Engineer: The site on the bacterial hydrogenase maturation factor HypC mixes greasy side chains with a histidine, an asparagine and an arginine. How does a binder cover the first kind while accommodating the others?

The target is: MCLGIPGQIVAITDVARQMAMADVSGVRREVNVACIVEGDIDALVGEWALIHVGFAMSRIDEAEAAATLEALRDLGEAQETLQAMREGQQALQSGSSTPVAGGAGA

The starting minibinder, 81 residues long, is: SFQMDMMRLMMLMDRMSDEKMERILEEILGRMSDEQLEEFAENVKGVEKIEEILMFALEIVGKSDPKLFEEAKRIVEKYAN

In silico complex, binder last:
Amino acid sequence: MCLGIPGQIVAITDVARQMAMADVSGVRREVNVACIVEGDIDALVGEWALIHVGFAMSRIDEAEAAATLEALRDLGEAQETLQAMREGQQALQSGSSTPVAGGAGA
Amino acid sequence: SFQMDMMRLMMLMDRMSDEKMERILEEILGRMSDEQLEEFAENVKGVEKIEEILMFALEIVGKSDPKLFEEAKRIVEKYAN
Repeated sequence: MCLGIPGQIVAITDVARQMAMADVSGVRREVNVACIVEGDIDALVGEWALIHVGFAMSRIDEAEAAATLEALRDLGEAQETLQAMREGQQALQSGSSTPVAGGAGA
Repeated sequence: SFQMDMMRLMMLMDRMSDEKMERILEEILGRMSDEQLEEFAENVKGVEKIEEILMFALEIVGKSDPKLFEEAKRIVEKYAN
């Protein structure tokens, strides 16, 4: 199943602690790459990985990254469509309590 | 492999309360050497999420202390019930 969000390794930031900077949908984040290093940590620069809780958990190729990002974008568009439908239904039902935010996408 | 072990542990921890993860962390930290604790403290500066903190502890023992890593895996599994 999806264990994280795709990000591209753009630089190694701390060799001793196996930390790298990843680009996650345009946002740069430092992540731990210890789980995906095999030999030369610098070989990870340019590679794609699935990132969860600040750790790169598996390597993916560019096609897998693109497909995953497209699937996440499509899910976001579906959620926007459902949001619009819910707003129309709220005009009919006024006063519905809304669950606490969270659980969008999963 | 180390990667597969870490993925499995993460999946178990994703279903745990923060309280259980804190107990696991306490047990692991209590078995770490001073050198491991120093590395742990440096790695978790500014980290707020308990699952991420616990992942750093597991990574430190997993890369340098196979005996403790096997114990740590058993501790995580114990709390996953």

Analyst: Each step tests edits against the incumbent, the best design so far. All structures and effects are computed predictions, not measurements.

Engineer: Binder F2, in helix 1, rests on target A34 and C35. Does F2W compromise recognition of the target?

Analyst: Yes, predicted recognition is badly compromised. No reliable pose emerges; perhaps the larger ring does not fit against this loop.

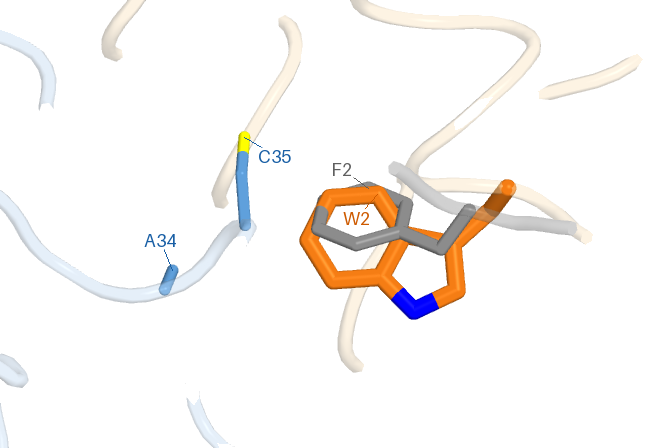
F2W overlaid on the earlier pose near target A34 and C35, with the old side chain gray, the new one orange and target residues blue. Only one of the repeated predictions is pictured each time, with dashes for its possible hydrogen bonds; some don't hold up in repeat predictions, and the text doesn't count them.

Engineer: Binder M10, in helix 1, touches target H52 and M57, and binder loop residue K49 touches target V53. Tell me what M10F/K49V does to affinity.

Analyst: It sharply lowers predicted affinity, leaving the pose uncertain. A rigid ring may fit worse than flexible methionine, but either edit could be responsible.

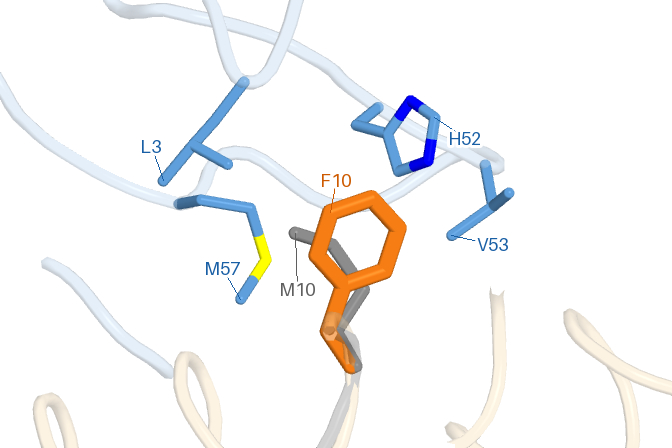
M10F overlaid on the earlier pose near target L3, H52, V53 and M57.

Engineer: Binder F56, in helix 4, lies against target M19, N32 and F55. Does F56I represent an improvement in binding?

Analyst: No, a large predicted regression, with no dependable pose. Branched isoleucine may be a poor substitute for a flat ring.

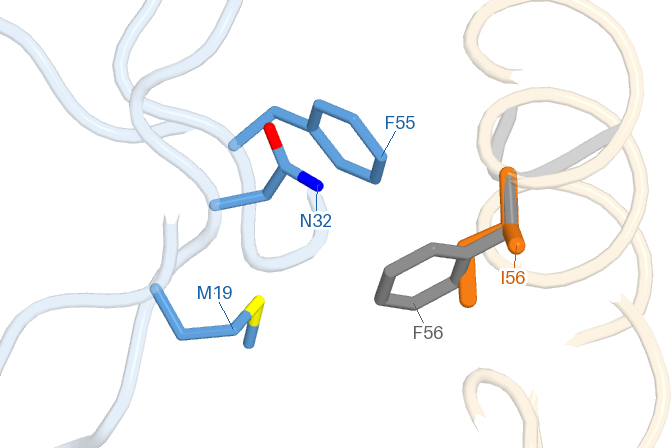
F56I overlaid on the earlier pose near target M19, N32 and F55.

Engineer: Binder D14, in helix 1, hydrogen-bonds to target H52. I need a binder at least as good as the incumbent. Does D14T clear that bar?

Analyst: No, it is predicted to fall far short and cannot be placed reliably. Threonine lacks the carboxylate that probably suits this histidine.

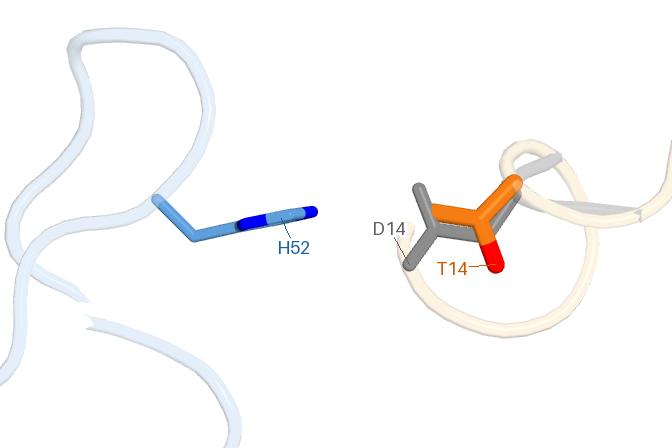
D14T overlaid on the earlier pose near target H52.

Engineer: Binder Q3, in helix 1, touches target C35 and hydrogen-bonds to the backbone of target M57. Is this binder improved by Q3Y?

Analyst: It appears not; predicted binding worsens greatly. The pose is unresolved, but tyrosine plausibly cannot reproduce the amide's hydrogen bond.

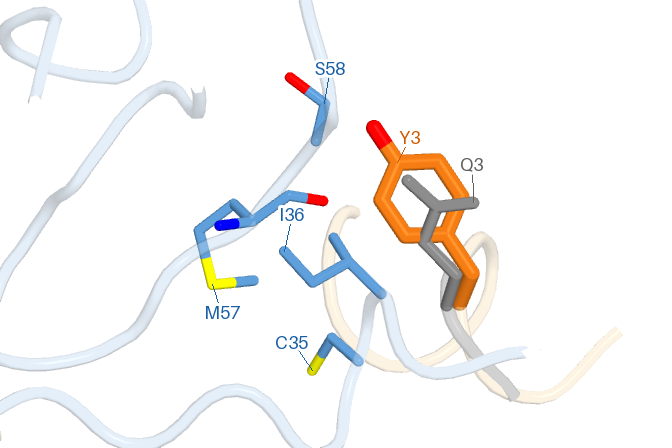
Q3Y overlaid on the earlier pose near target C35, I36, M57 and S58.

Engineer: Binder F2 covers target A34 and C35, while binder E42, in helix 3, forms a salt bridge with target R17. In which direction does F2D/E42I push binding?

Analyst: Steeply downward in the prediction, with no trustworthy pose. Putting charge on a nonpolar patch and removing an ion pair could each hurt.

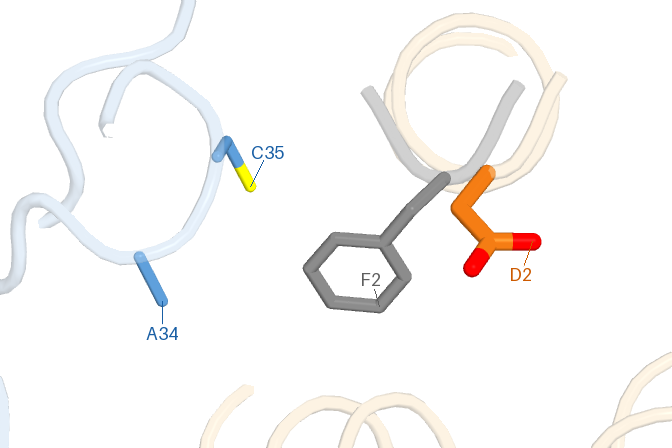
F2D overlaid on the earlier pose near target A34 and C35.

Engineer: Binder Q3 meets target C35 and M57, and binder K49 meets target V53. Does Q3I/K49Y compromise recognition?

Analyst: Yes, modelled recognition suffers severely, and no clear pose remains. Isoleucine's side chain cannot hydrogen-bond to the target backbone, though the tyrosine may also contribute.

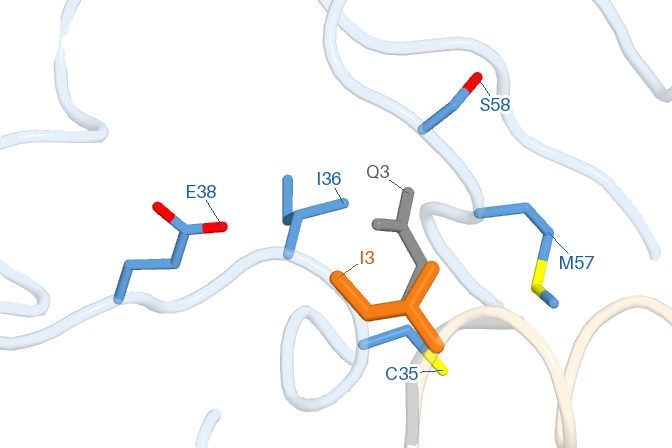
Q3I overlaid on the earlier pose near target C35, I36, E38, M57 and S58.

Engineer: Back to binder F56, against target M19, N32 and F55. Tell me what F56H does to affinity.

Analyst: It raises predicted affinity greatly, so F56H is carried forward. Histidine keeps the contacts with target M19 and F55 but not N32, and binder N43 gains a hydrogen bond to target R17. A smaller, more polar ring may suit this mixed surface while keeping the flat shape that isoleucine lacks.

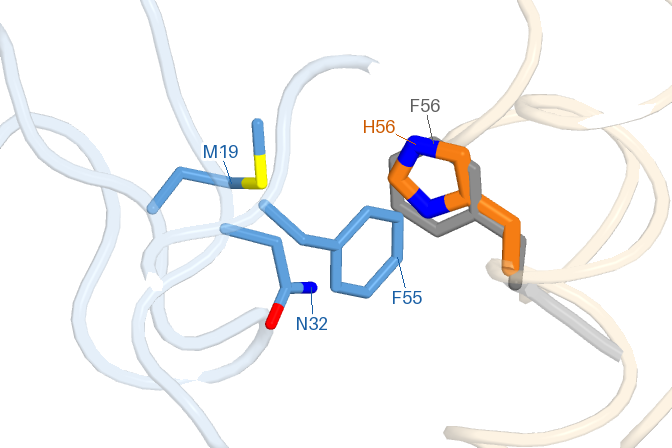
F56H with target M19, N32 and F55.

Engineer: In this incumbent, binder E42 leans on target R17. Does E42R represent an improvement in binding?

Analyst: No, a large computed regression, without a credible pose. Repulsion between the two arginines is a likely cause.

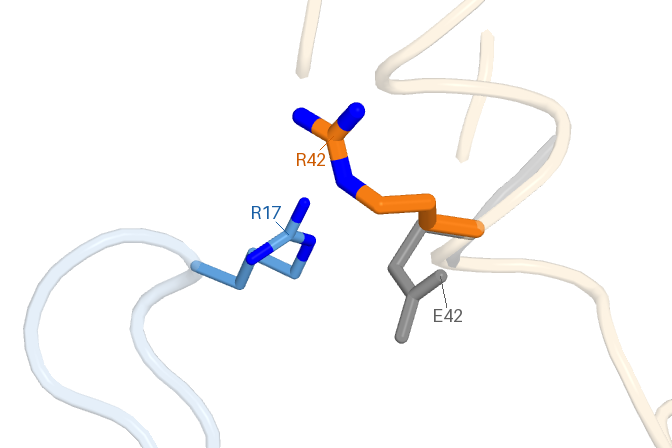
E42R overlaid on the earlier pose near target R17.

Engineer: Binder E51, in helix 4, touches target V53. Does E51Q at least match the incumbent?

Analyst: No, it falls far short in the prediction, and its placement is uncertain. A contact with valine does not explain why losing the charge matters.

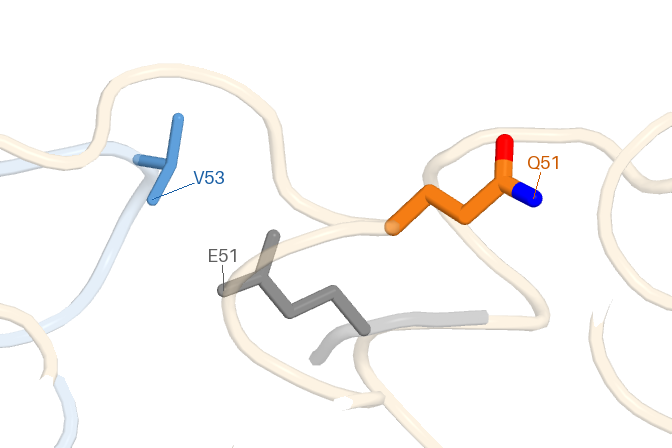
E51Q with target V53.

Engineer: Binder Q3 bonds to the backbone of target M57, and binder H56 touches target M19 and F55. Is the binder improved by Q3Y/H56I?

Analyst: It appears not; expected binding is far worse, with no settled pose. Each new residue also fares badly alone in the starting design, so both may contribute.

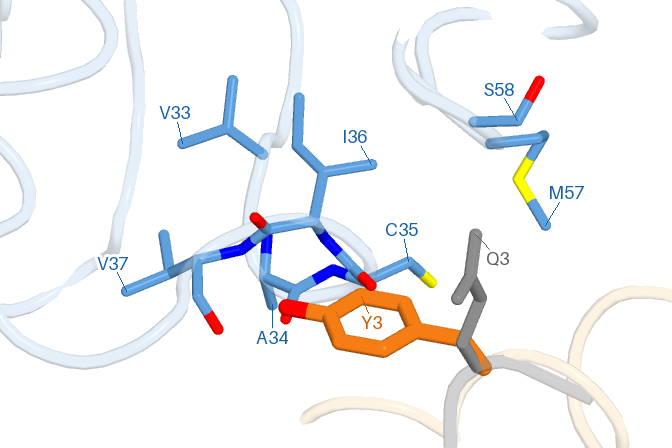
Q3Y overlaid on the earlier pose near target V33 through V37, M57 and S58.

Engineer: Binder M10 contacts target H52, V53 and M57, and binder D14 touches and hydrogen-bonds to that same histidine. In which direction does M10S/D14T push binding?

Analyst: Far downward, as modelled, with no reliable pose. Serine probably leaves nonpolar surface uncovered, but D14T, already harmful alone, could account for the drop.

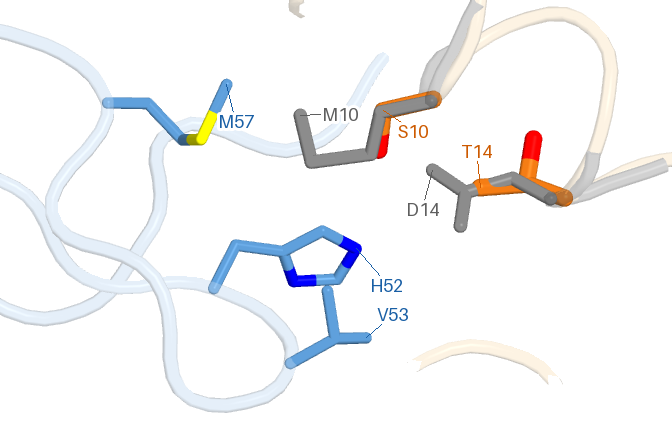
M10S/D14T overlaid on the earlier pose near target H52, V53 and M57.

Engineer: Binder E59, in helix 4, sits against target N32, A34 and F55. Does E59V compromise recognition?

Analyst: No, predicted recognition improves, and E59V joins the incumbent. Valine retains target A34 and F55 but not N32, while binder F2 loses touch with target A34. A compact nonpolar group probably suits alanine and phenylalanine better than a carboxylate does.

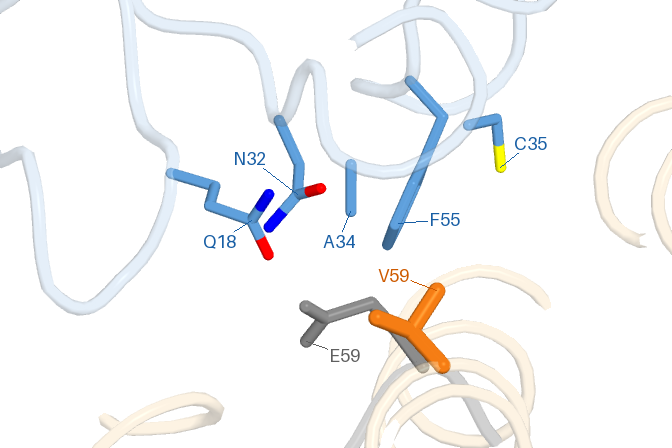
E59V with target Q18, N32, A34, C35 and F55.

Engineer: Binder K49 now has no steady target contact, and binder E51 still touches target V53. Tell me what K49D/E51Q does to affinity.

Analyst: It raises computed affinity, and both edits are kept. Binder Q51 stays against target V53, which binder D49 only grazes. The contacts do not explain the gain. E51Q alone is harmful in the earlier design, so the new aspartate may compensate for its lost charge, but E59V has also changed the background.

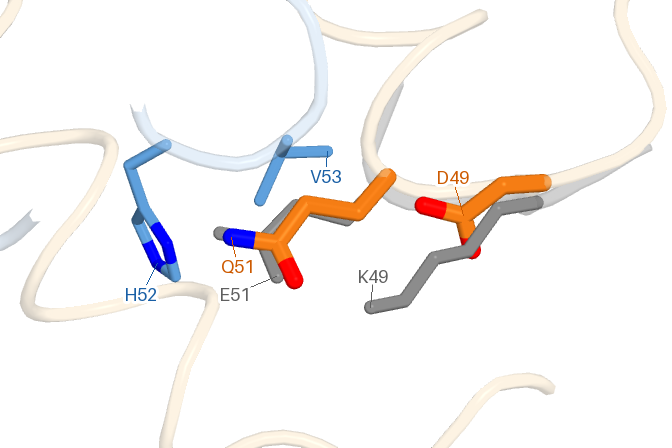
K49D/E51Q with target H52 and V53.

Engineer: Binder H56 now rests only on target F55. Does H56K represent an improvement in binding?

Analyst: No, a predicted regression. Lysine still touches target F55, and binder M10 now reaches it too, but binder E42 loses its packing against target R17 and binder N43 its hydrogen bond there. The histidine ring may help seat the binder so that helix 3 meets this arginine.

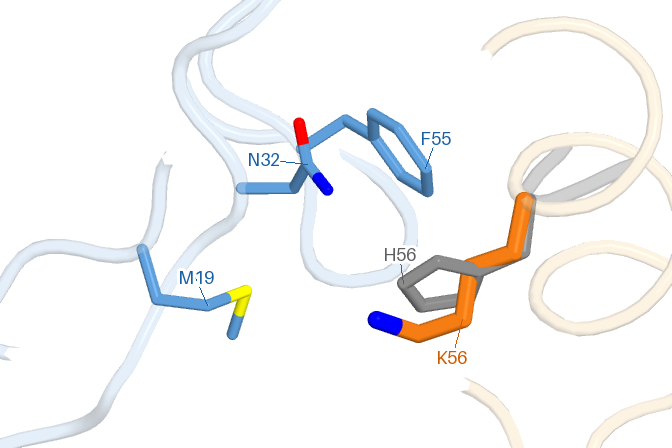
H56K with target M19, N32 and F55.

Engineer: Binder D14 still touches and hydrogen-bonds to target H52. Does D14R clear the bar set by the incumbent?

Analyst: No, it is predicted to fall far short. Arginine contacts target L3 instead. Binder M10 loses target V53, while target R17 loses its salt bridge with binder E42 and its packing with binder N43. Taken with D14T, this suggests that a short acid here helps position the wider interface.

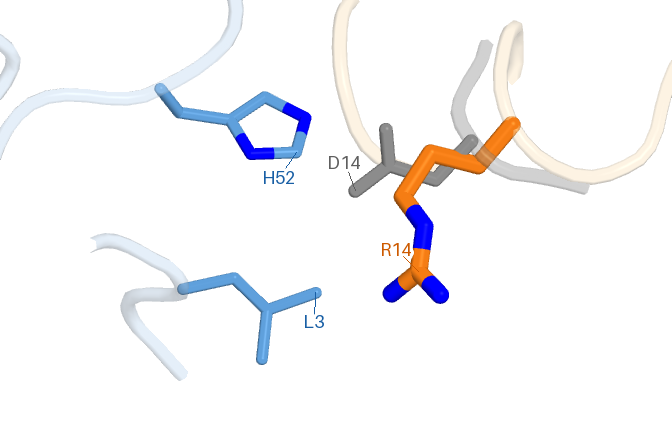
D14R with target L3 and H52.

Engineer: Binder E42 lies against target R17 and forms a salt bridge with it. Is the binder improved by E42N?

Analyst: It appears not; predicted binding is about the same, and the incumbent stays. Asparagine just brushes target R17, and binder N43 stops packing there. The salt bridge therefore seems dispensable in this design, although the earlier charge reversal is costly.

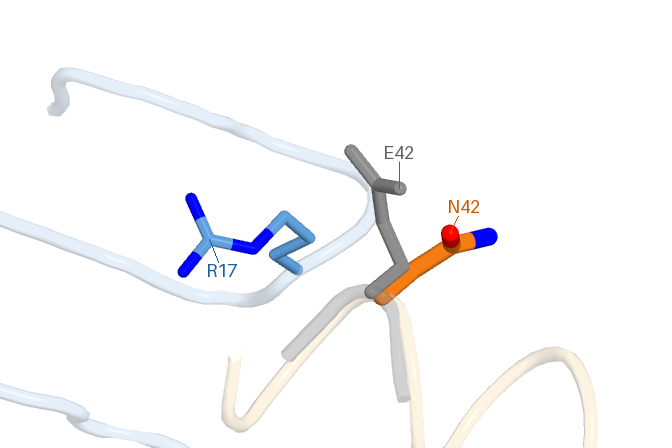
E42N with target R17.

Engineer: Binder Q51 and E52, in helix 4, both touch target V53. In which direction does Q51F/E52R push binding?

Analyst: Strongly downward in the prediction. Binder F51 keeps target V53, while binder R52 shifts to target F55. Binder K63 gains hydrogen bonds to the backbone of target A34 and V37, but target R17 loses its packing and salt bridge with binder E42 and its hydrogen bond with binder N43. Added bulk or reversed charge may reseat the binder; neither edit is tested alone.

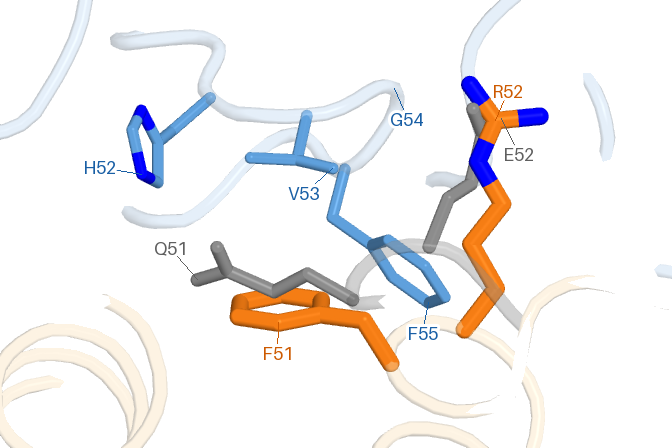
Q51F/E52R with target H52, V53, G54 and F55.

Engineer: Which design is best overall?

Analyst: The one carrying K49D/E51Q/F56H/E59V. It is predicted to bind far better than the start, with a confidently modelled interface.

Its sequence is: SFQMDMMRLMMLMDRMSDEKMERILEEILGRMSDEQLEEFAENVKGVEDIQEILMHALVIVGKSDPKLFEEAKRIVEKYAN

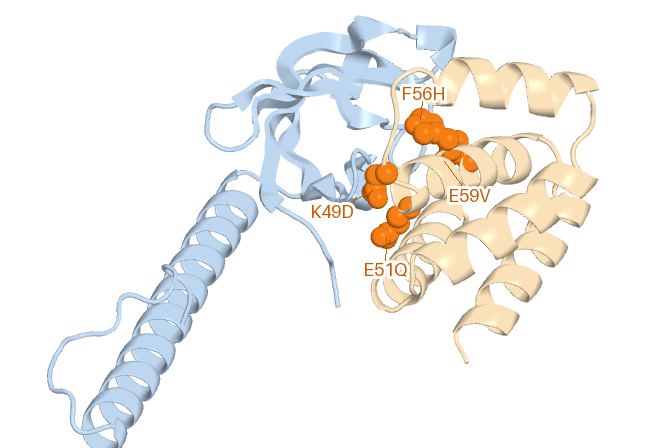
The final complex, with the target pale blue, the binder pale orange and side chains that differ from the start as orange spheres.

Engineer: What does this target want from a binder?

Analyst: The predictions favor nonpolar coverage from helices 1 and 4, supported by specific polar contacts. Binder F2 and M6 cover target C35, binder M7, M10 and M55 gather around target M57, and binder M11 meets target M1. Of these methionines, only M10 is edited, and never alone. The favored polar partners are glutamine at binder position 3, for the backbone of target M57, and aspartate at position 14, for target H52.

Beside target F55, the predictions prefer histidine at binder position 56 and a small nonpolar valine at 59. Near target V53, they favor binder D49 and Q51 together, with E52 retained. Binder E42 and N43 meet target R17, though neutral asparagine serves about as well at 42.

In the binder, they disfavor tryptophan at 2, tyrosine at 3, threonine or arginine at 14, arginine at 42, and isoleucine or lysine at 56. They also argue against Q51F/E52R, and against taking E51Q out of the context in which it is kept.